# Designing a minibinder against a YCII-related domain-containing protein

The target is a bacterial YCII-related domain-containing protein: MYLINIAVNDDISPDQHDALFARHISWFQQYFNAGKFVLIGPYSDRERAGVIIAQTASREELDAILSEDAYFPNLAQYEIREFIPKMVGSWQ

The starting binder is: SEEDERLKKLFQSLAAQIKALIERFKEHIKKNGLENDRRAMRLLRQAEQSLRIAQRRAGAKKYGFVTPKVPEKAALMIEILQKAIQ

Folding the sequences together gives this model.
């Protein structure tokens, strides 16, 4: 599994951000609905930043998915850590 | 297959170009005193990420999941680096 931290660059104009943000939402909704993203959420303490937990068959599949994001490669920071989900809790 | 060989050669070429431009960009950073410039360091990290993606693809045994966006975004990084060095 992969942890992805995404932070949109802080020097993007509001107009440019608005144009890209709708495409970004469609992108992560598509992959959430496909079961590739299993958790998505904005950070509560930072604007234009968030976390994704991804379940892909390979890093190559993840790279292809990330390449479809409107902010990729140079309009956001993408920090990726592979991890093994040792324990997973329920939401309720 | 012939398509797999074409894709391998494409990613080998993209990776080589990005790698060469990263080295030139590092020299640009040193020459211009940009070691503490947040925008320059951010671009360098993004370029190194694009290089790793292209290198993984160049080393792949199978090219089953390659969208047209992967090579398009690598080519875009090449253009961005070229402009940053000018």
């Amino acid at each position: 599994m992969y942890l992805i931290n995404i932070a949109v660059n802080d020097d993007i104009s509001p107009d440019q951000h608005d144009a890209l943000f709708a495409r970004h939402i469609s992108w992560f909704q598509q992959y959430f609905n496909a079961g590739k993203f299993v958790l998505i959420g904005p950070y509560s303490d930072r604007e234009r930043a968030g976390v994704i937990i991804a379940q892909t068959a390979s890093r190559e599949e993840l790279d292809a998915i990330l390449s479809e994001d409107a902010y990729f490669p140079n309009l956001a920071q993408y920090e990726i850590r592979e991890f093994i989900p040792k324990m997973v809790g329920s939401w309720q | 297959s012939e398509e797999d060989e074409r894709l391998k050669k494409l990613f080998q070429s993209l990776a080589a170009q990005i790698k060469a431009l990263i080295e030139r960009f590092k020299e640009h950073i040193k020459k211009n005193g940009l070691e503490n410039d947040r925008r320059a360091m951010r671009l360098l990290r993004q370029a190194e990420q694009s290089l790793r993606i292209a290198q993984r693809r160049a080393g792949a045994k199978k090219y089953g999941f390659v969208t047209p966006k992967v090579p398009e975004k690598a080519a875009l990084m090449i253009e961005i680096l070229q402009k940053a060095i000018q």

All structures and binding outcomes here come from computation, and none has been measured.

Variant 1. With Q46→Y/I53→L/K69→M, the binder is predicted to bind much more weakly than its parent, the starting design. The parent's Q46, on helix 2, lies against target N74 and hydrogen-bonds to the backbone of A76. Its I53 meets target D63 and F72, while K69, on helix 3, meets target S67 and E68. The variant has no reliable placement, so whether a bulky tyrosine, a reshaped aliphatic group or a lost charge matters most is unknown.

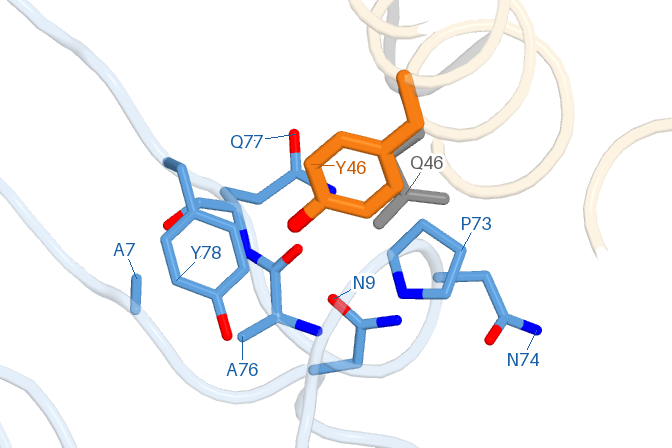
Q46→Y on the parent's pose near target N74 and A76, with the old side chain gray, the new one orange and target residues blue. Each close-up shows one of several predicted models, with close polar atoms joined by dashes; the text follows the consensus of the predictions, so the two can differ.

Variant 2. R42→H/Q46→R/K69→E is also predicted to bind far more weakly. The parent's R42, on helix 2, forms salt bridges with target D10 and D11 and rests against N9 and Q77. Histidine is shorter and mostly neutral, and glutamate at 69 could repel target E68. Both are plausible costs, but the model settles on no pose that could confirm them.

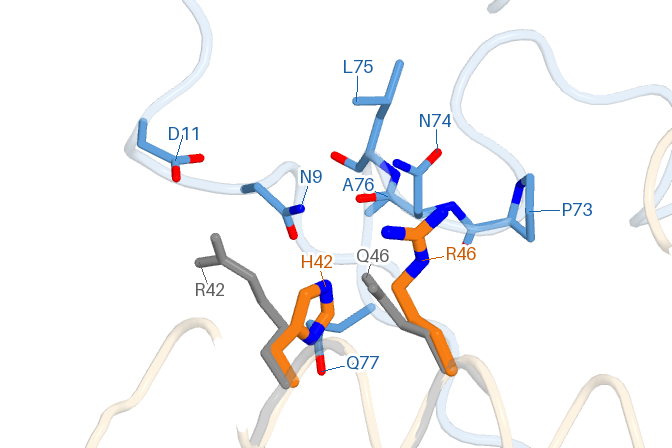
R42→H and Q46→R on the parent's pose, near target N9, D11, N74 and Q77.

Variant 3. For R38→K/S50→A/I53→F, predicted binding is much weaker. Binder F53 keeps isoleucine's partners, target D63 and F72, and also reaches L66 and I80; K38 and A50 make little or no contact. Elsewhere, binder R42 leaves target Q77, and binder K69 leaves S67 and E68. The larger ring may shift the binder, so that local gains come with distant losses.

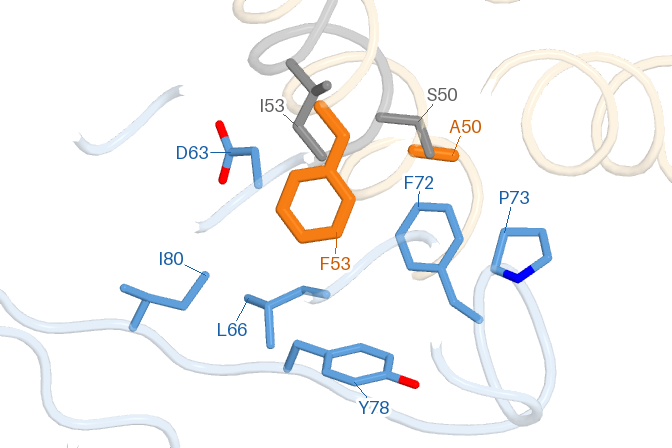
I53→F and S50→A beside target D63, L66, F72 and P73.

Variant 4. The changes R57→M/K73→D/I80→L give a binder predicted to bind far more weakly. In the parent, R57 hydrogen-bonds to the backbone of target E60, I80 touches target N74, and K73, on helix 3, hydrogen-bonds to the backbone of target S67, D69 and F72. Lysine's ammonium group suits such a cluster of carbonyl oxygens, whereas aspartate cannot donate to them. That may explain why no convincing complex emerges.

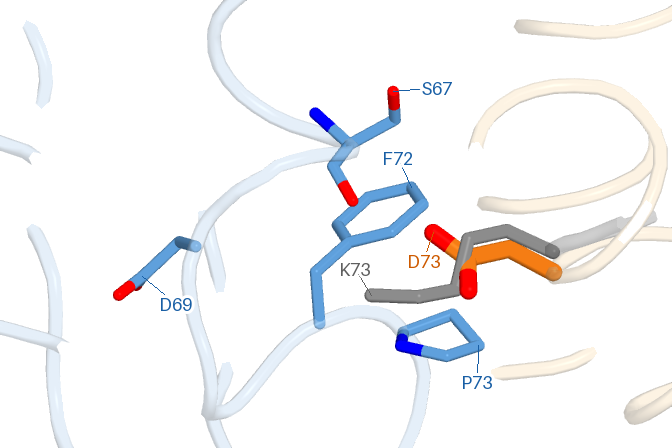
K73→D beside target S67, D69, F72 and P73.

Variant 5. R42→Q/R57→E/K73→S is predicted to bind much more weakly, and its position on the target is uncertain. Each change removes a positive charge facing an acidic surface. Glutamine cannot form salt bridges with target D10 and D11, glutamate would face target E60, and serine is probably too short to replace lysine's backbone bonds.

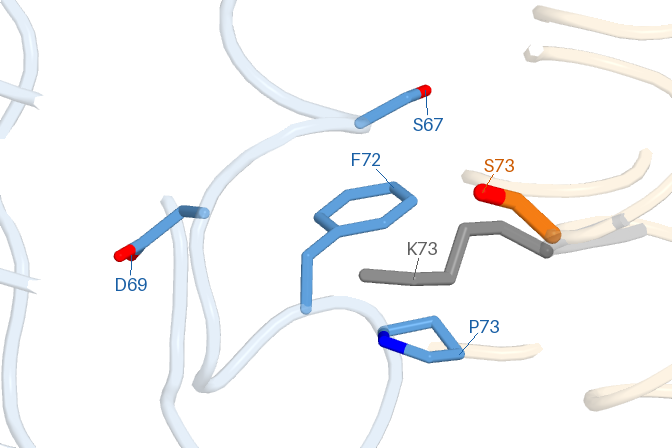
K73→S on the parent's pose, near target S67, D69 and F72.

Variant 6. With Q46→N/E48→Q/I80→L, the binder is predicted to bind more tightly, and it becomes the parent. The shorter amide of binder N46 gives up the bond to target A76 and instead hydrogen-bonds to N74 and the backbone of P73. Binder L80 keeps the contact with target N74, Q48 stays clear of the target, and L76 now rests on target P73. A closer fit to this target loop is a reasonable inference, though no single change can take the credit.

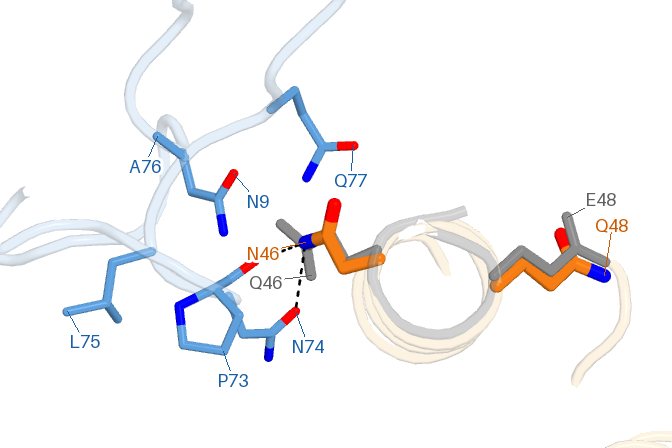
Q46→N and E48→Q, with target P73, N74, A76 and Q77.

Variant 7. E5→A/A20→S/E27→A is predicted to bind far more weakly than the new parent, with no dependable pose. All these positions lie on binder helix 1 and make no lasting contact with the target. The contacts do not explain this result.

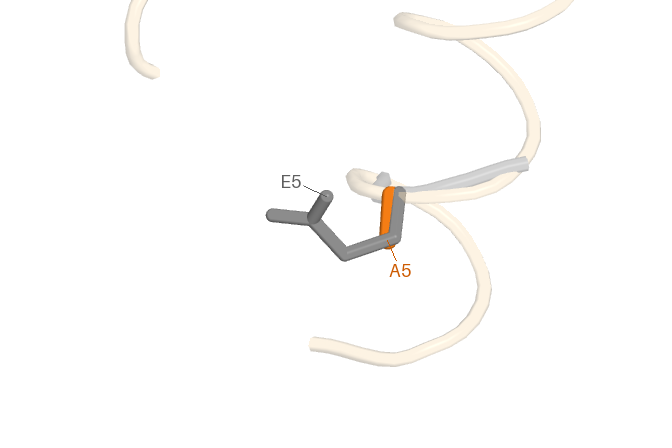
E5→A on the parent's pose, with no target residue close enough to draw.

Variant 8. Predicted binding is much weaker for R39→N/L43→A/K69→M. On helix 2, the parent's R39 pairs with target D11, and L43 only grazes target N74. Asparagine cannot keep that salt bridge, alanine may loosen packing, and methionine removes the charge beside target E68. The variant cannot be placed reliably, so these remain possibilities.

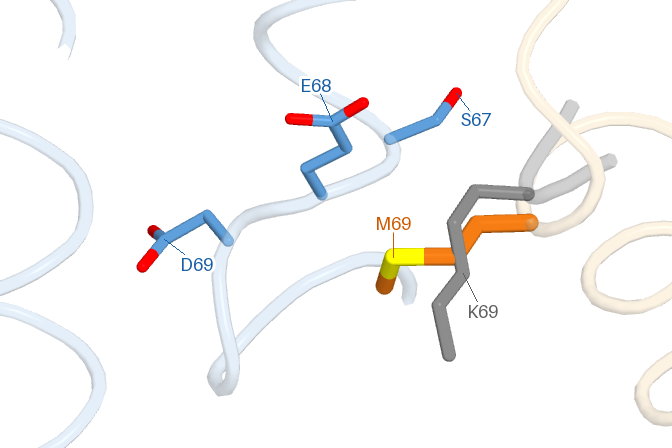
K69→M on the parent's pose, beside target S67, E68 and D69.

Variant 9. I53→R/K69→H/L76→W is likewise predicted to bind far more weakly, and no clear complex forms in the model. The parent's I53 lies against target D63, K69 against S67 and E68, and L76 against P73. Arginine might seem a natural partner for D63, but it and tryptophan both need more room than the residues they replace.

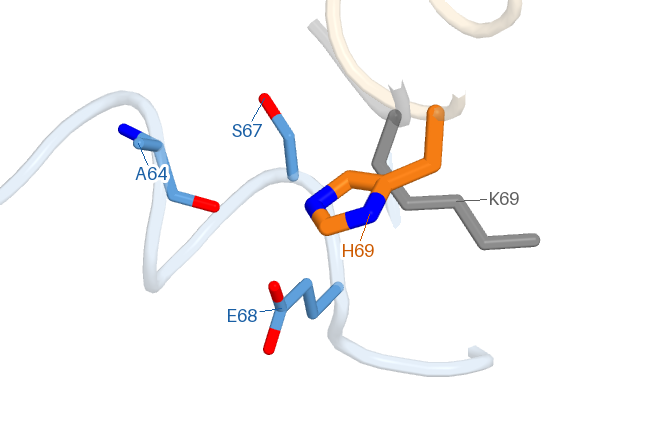
K69→H on the parent's pose, near target A64, S67 and E68.

Variant 10. With R38→K/N46→Q/L76→Q, the binder is predicted to bind much more weakly and lacks a trustworthy pose. The changes alter binder R38's salt bridge to target D10, lengthen the amide bonded to target P73 and N74, and put a polar group against the P73 ring. The starting design has a defined pose with Q46, so that reversal alone is an unlikely explanation.

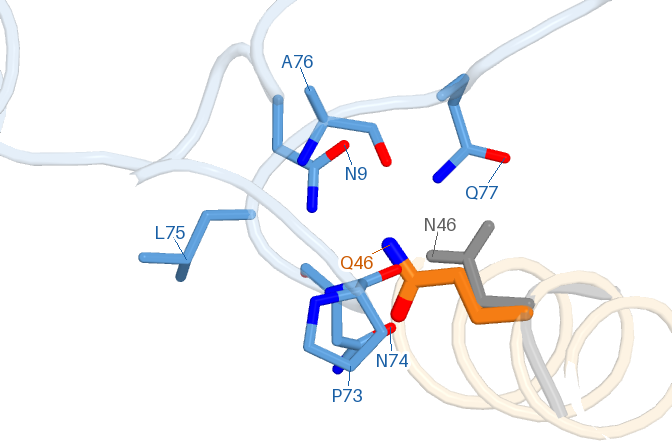
N46→Q on the parent's pose, beside target P73, N74 and A76.

Variant 11. L43→W/S50→E/F65→P is predicted to bind far more weakly. The parent's L43 and S50 just brush target N74 and P73, while F65, in the loop before helix 3, lies on target E61. Light contact need not mean spare room for a large ring or a charge, and proline could reshape the loop. With the pose unresolved, the cause is uncertain.

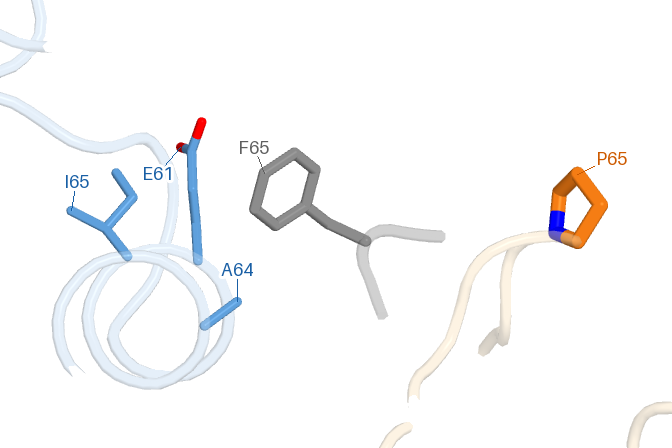
F65→P on the parent's pose, near target E61, A64 and I65.

Variant 12. For R42→W/I53→W/T67→V, the prediction is much weaker binding, without a credible placement. Tryptophan at 42 cannot keep the salt bridges to target D10 and D11, and at 53 it may crowd target D63. Valine removes the hydroxyl of binder T67, a loop residue that skims target A64 and E68.

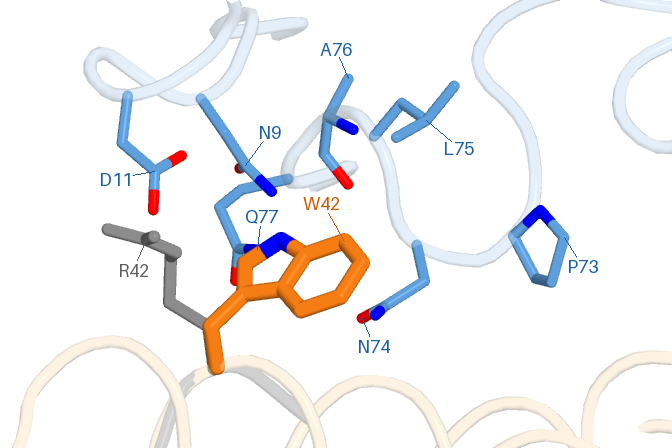
R42→W on the parent's pose, near target N9, D11 and Q77.

Variant 13. R56→Y/R57→D/L76→F is predicted to bind far more weakly. The parent's R56, on helix 2, pairs with target D63 despite the nearby positive R59; Y56 merely rests on target E60. Binder D57 loses hold of E60, while F76 stays on target P73. Binder R52 takes over the bridge to D63, but Q49 loses its bond to the target Y78 backbone, and K69 leaves target S67 and E68. The substitute bridge apparently cannot offset these losses.

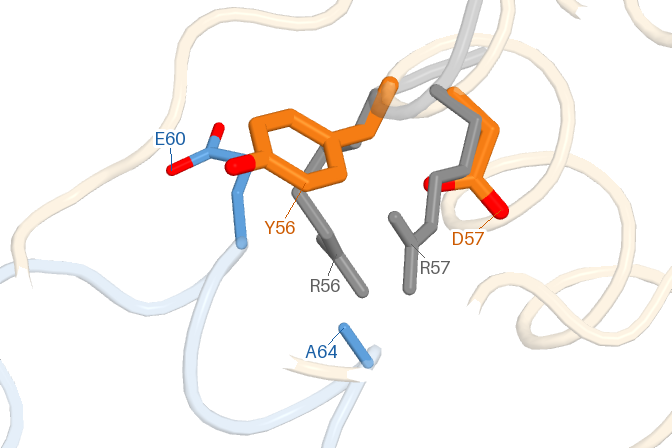
R56→Y and R57→D near target E60 and A64, with the parent laid onto the variant's pose.

Variant 14. With R45→L/Q49→V/K73→V, predicted binding is much weaker. The parent's R45 and Q49, on helix 2, hydrogen-bond to target Q77 and the backbone of Y78, and K73 bonds to the backbone of target S67, D69 and F72. Aliphatic side chains can make none of these bonds, which may be why the model finds no stable arrangement.

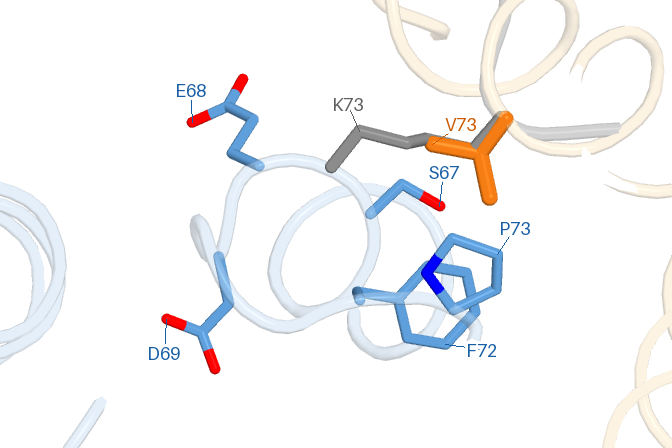
K73→V on the parent's pose, beside target S67, D69 and F72.

Variant 15. R39→K/R57→L/I78→V is predicted to bind much more tightly and becomes the parent. Binder L57 gives up arginine's backbone bond but still lies against target E60, K39 only grazes target D11, and V78 stays off the interface. Binder A60 now meets target E60, and binder T67 hydrogen-bonds to target E68. Meanwhile, binder R42 loses target D10, and N46 loses P73. Better seating of the binder's loop may outweigh those losses, although the changes are not tested separately.

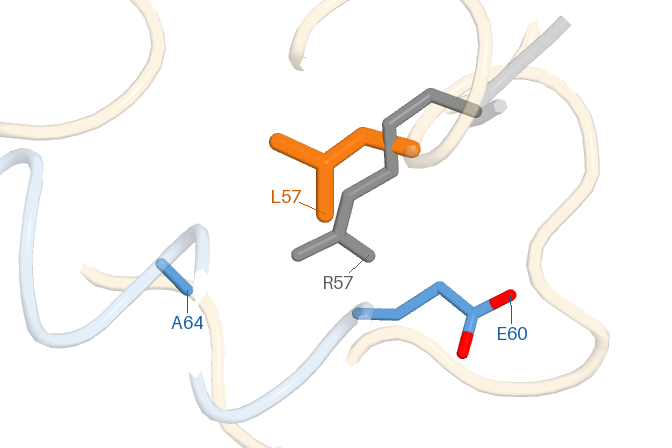
R57→L beside target E60 and A64.

Variant 16. L43→F/I53→H/R56→E is predicted to bind more weakly than this parent. Binder F43 reaches target N74, H53 hydrogen-bonds to target D63, and K39 and R42 regain salt bridges to target D11 and D10. However, binder E56 replaces the bridge to D63 with a negative charge near target E60 and D63, and binder R42 and R45 let go of target Q77. Repulsion and the loss at Q77 probably outweigh the gains.

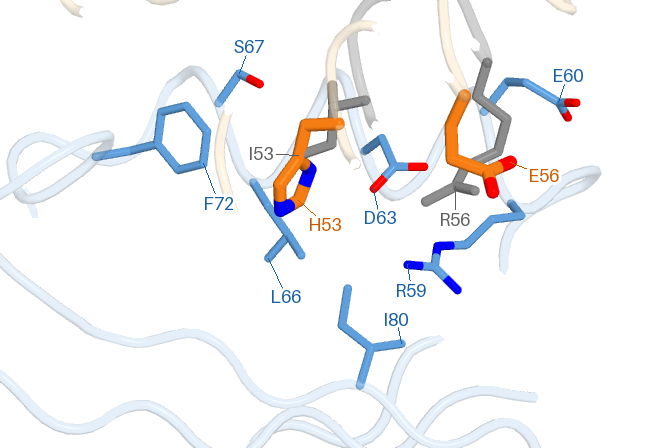
I53→H and R56→E among target R59, E60, D63 and F72.

Variant 17. For R42→Y/Q49→Y/K73→M, predicted binding is weaker. Binder Y42 stays against target N9 and Q77 but trades the D11 salt bridge for a hydrogen bond to D10. Binder Y49 exchanges its bond to the target Y78 backbone for one to D63, and lies against F72, Y78 and I80. Binder M73 still touches target F72 but makes no backbone bonds. The added aromatic packing seems not to repay the lost polar contacts.

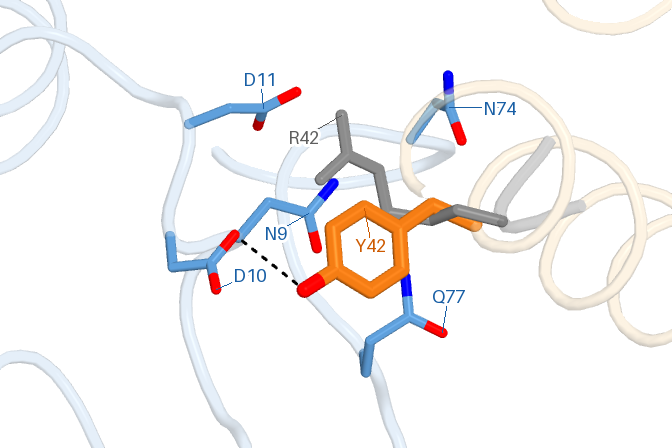
R42→Y beside target N9, D10, D11 and Q77.

Variant 18. N46→P/F65→L/K73→M is predicted to bind far more weakly, with no well-defined pose. Proline removes the side-chain bond to target N74 and may kink binder helix 2. Leucine offers less surface than F65, which spans target E60, E61 and A64. M73 is compatible with a pose in variant 17, so the other changes probably contribute.

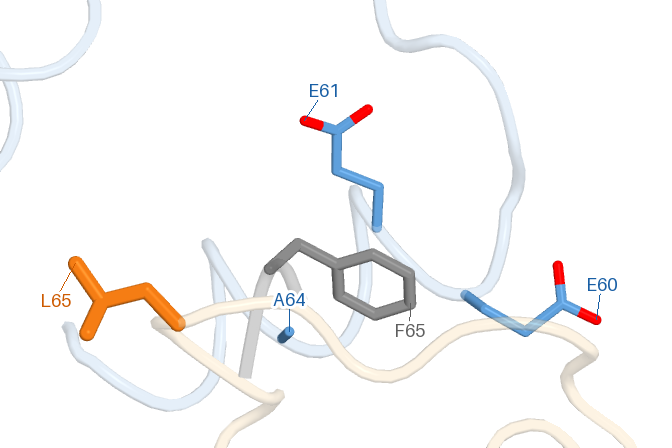
F65→L on the parent's pose, near target E60, E61 and A64.

The best design is variant 15, which carries R39→K/Q46→N/E48→Q/R57→L/I78→V/I80→L. It has a confidently modelled interface and is predicted to bind much more tightly than the starting design.

Its sequence is: SEEDERLKKLFQSLAAQIKALIERFKEHIKKNGLENDRKAMRLLRNAQQSLRIAQRLAGAKKYGFVTPKVPEKAALMVELLQKAIQ

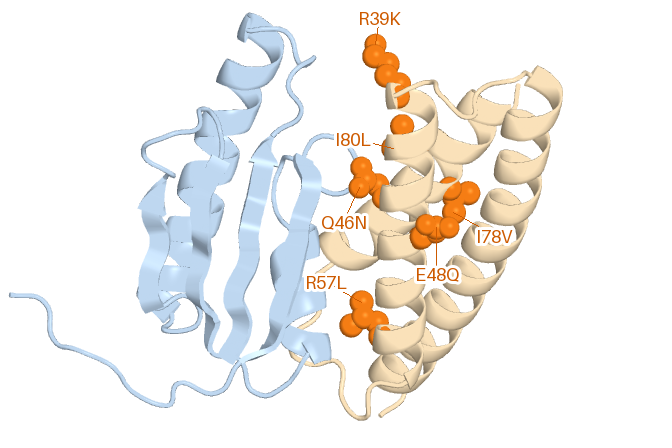
The final complex, with the target pale blue, the binder pale orange and side chains that differ from the start as orange spheres.

The predictions favor a binder that meets this acidic target with well-placed positive charges: R38 at target D10, R42 at D11, R56 at D63 and K69 beside E68. They favor hydrogen-bond donors too, with K73 at the backbone of target S67, D69 and F72, R45 at Q77, Q49 at the Y78 backbone, a short amide at 46 for N74, and the T67 hydroxyl at E68.

Between these polar contacts, the predictions favor moderately sized nonpolar side chains: I53 against target D63 and F72, L57 against E60, V70 against A64 and S67, and L76, M77 and L80 along P73 and N74. The aromatic F65 in the binder's loop covers target E60, E61 and A64.

They disfavor acidic residues at binder 56, 57, 69 and 73, larger side chains at 53, proline at 46 or 65, and any tested replacement of R42 or K73. Because the changes always come in groups, each preference is an inference, and extra contacts alone do not ensure tighter predicted binding.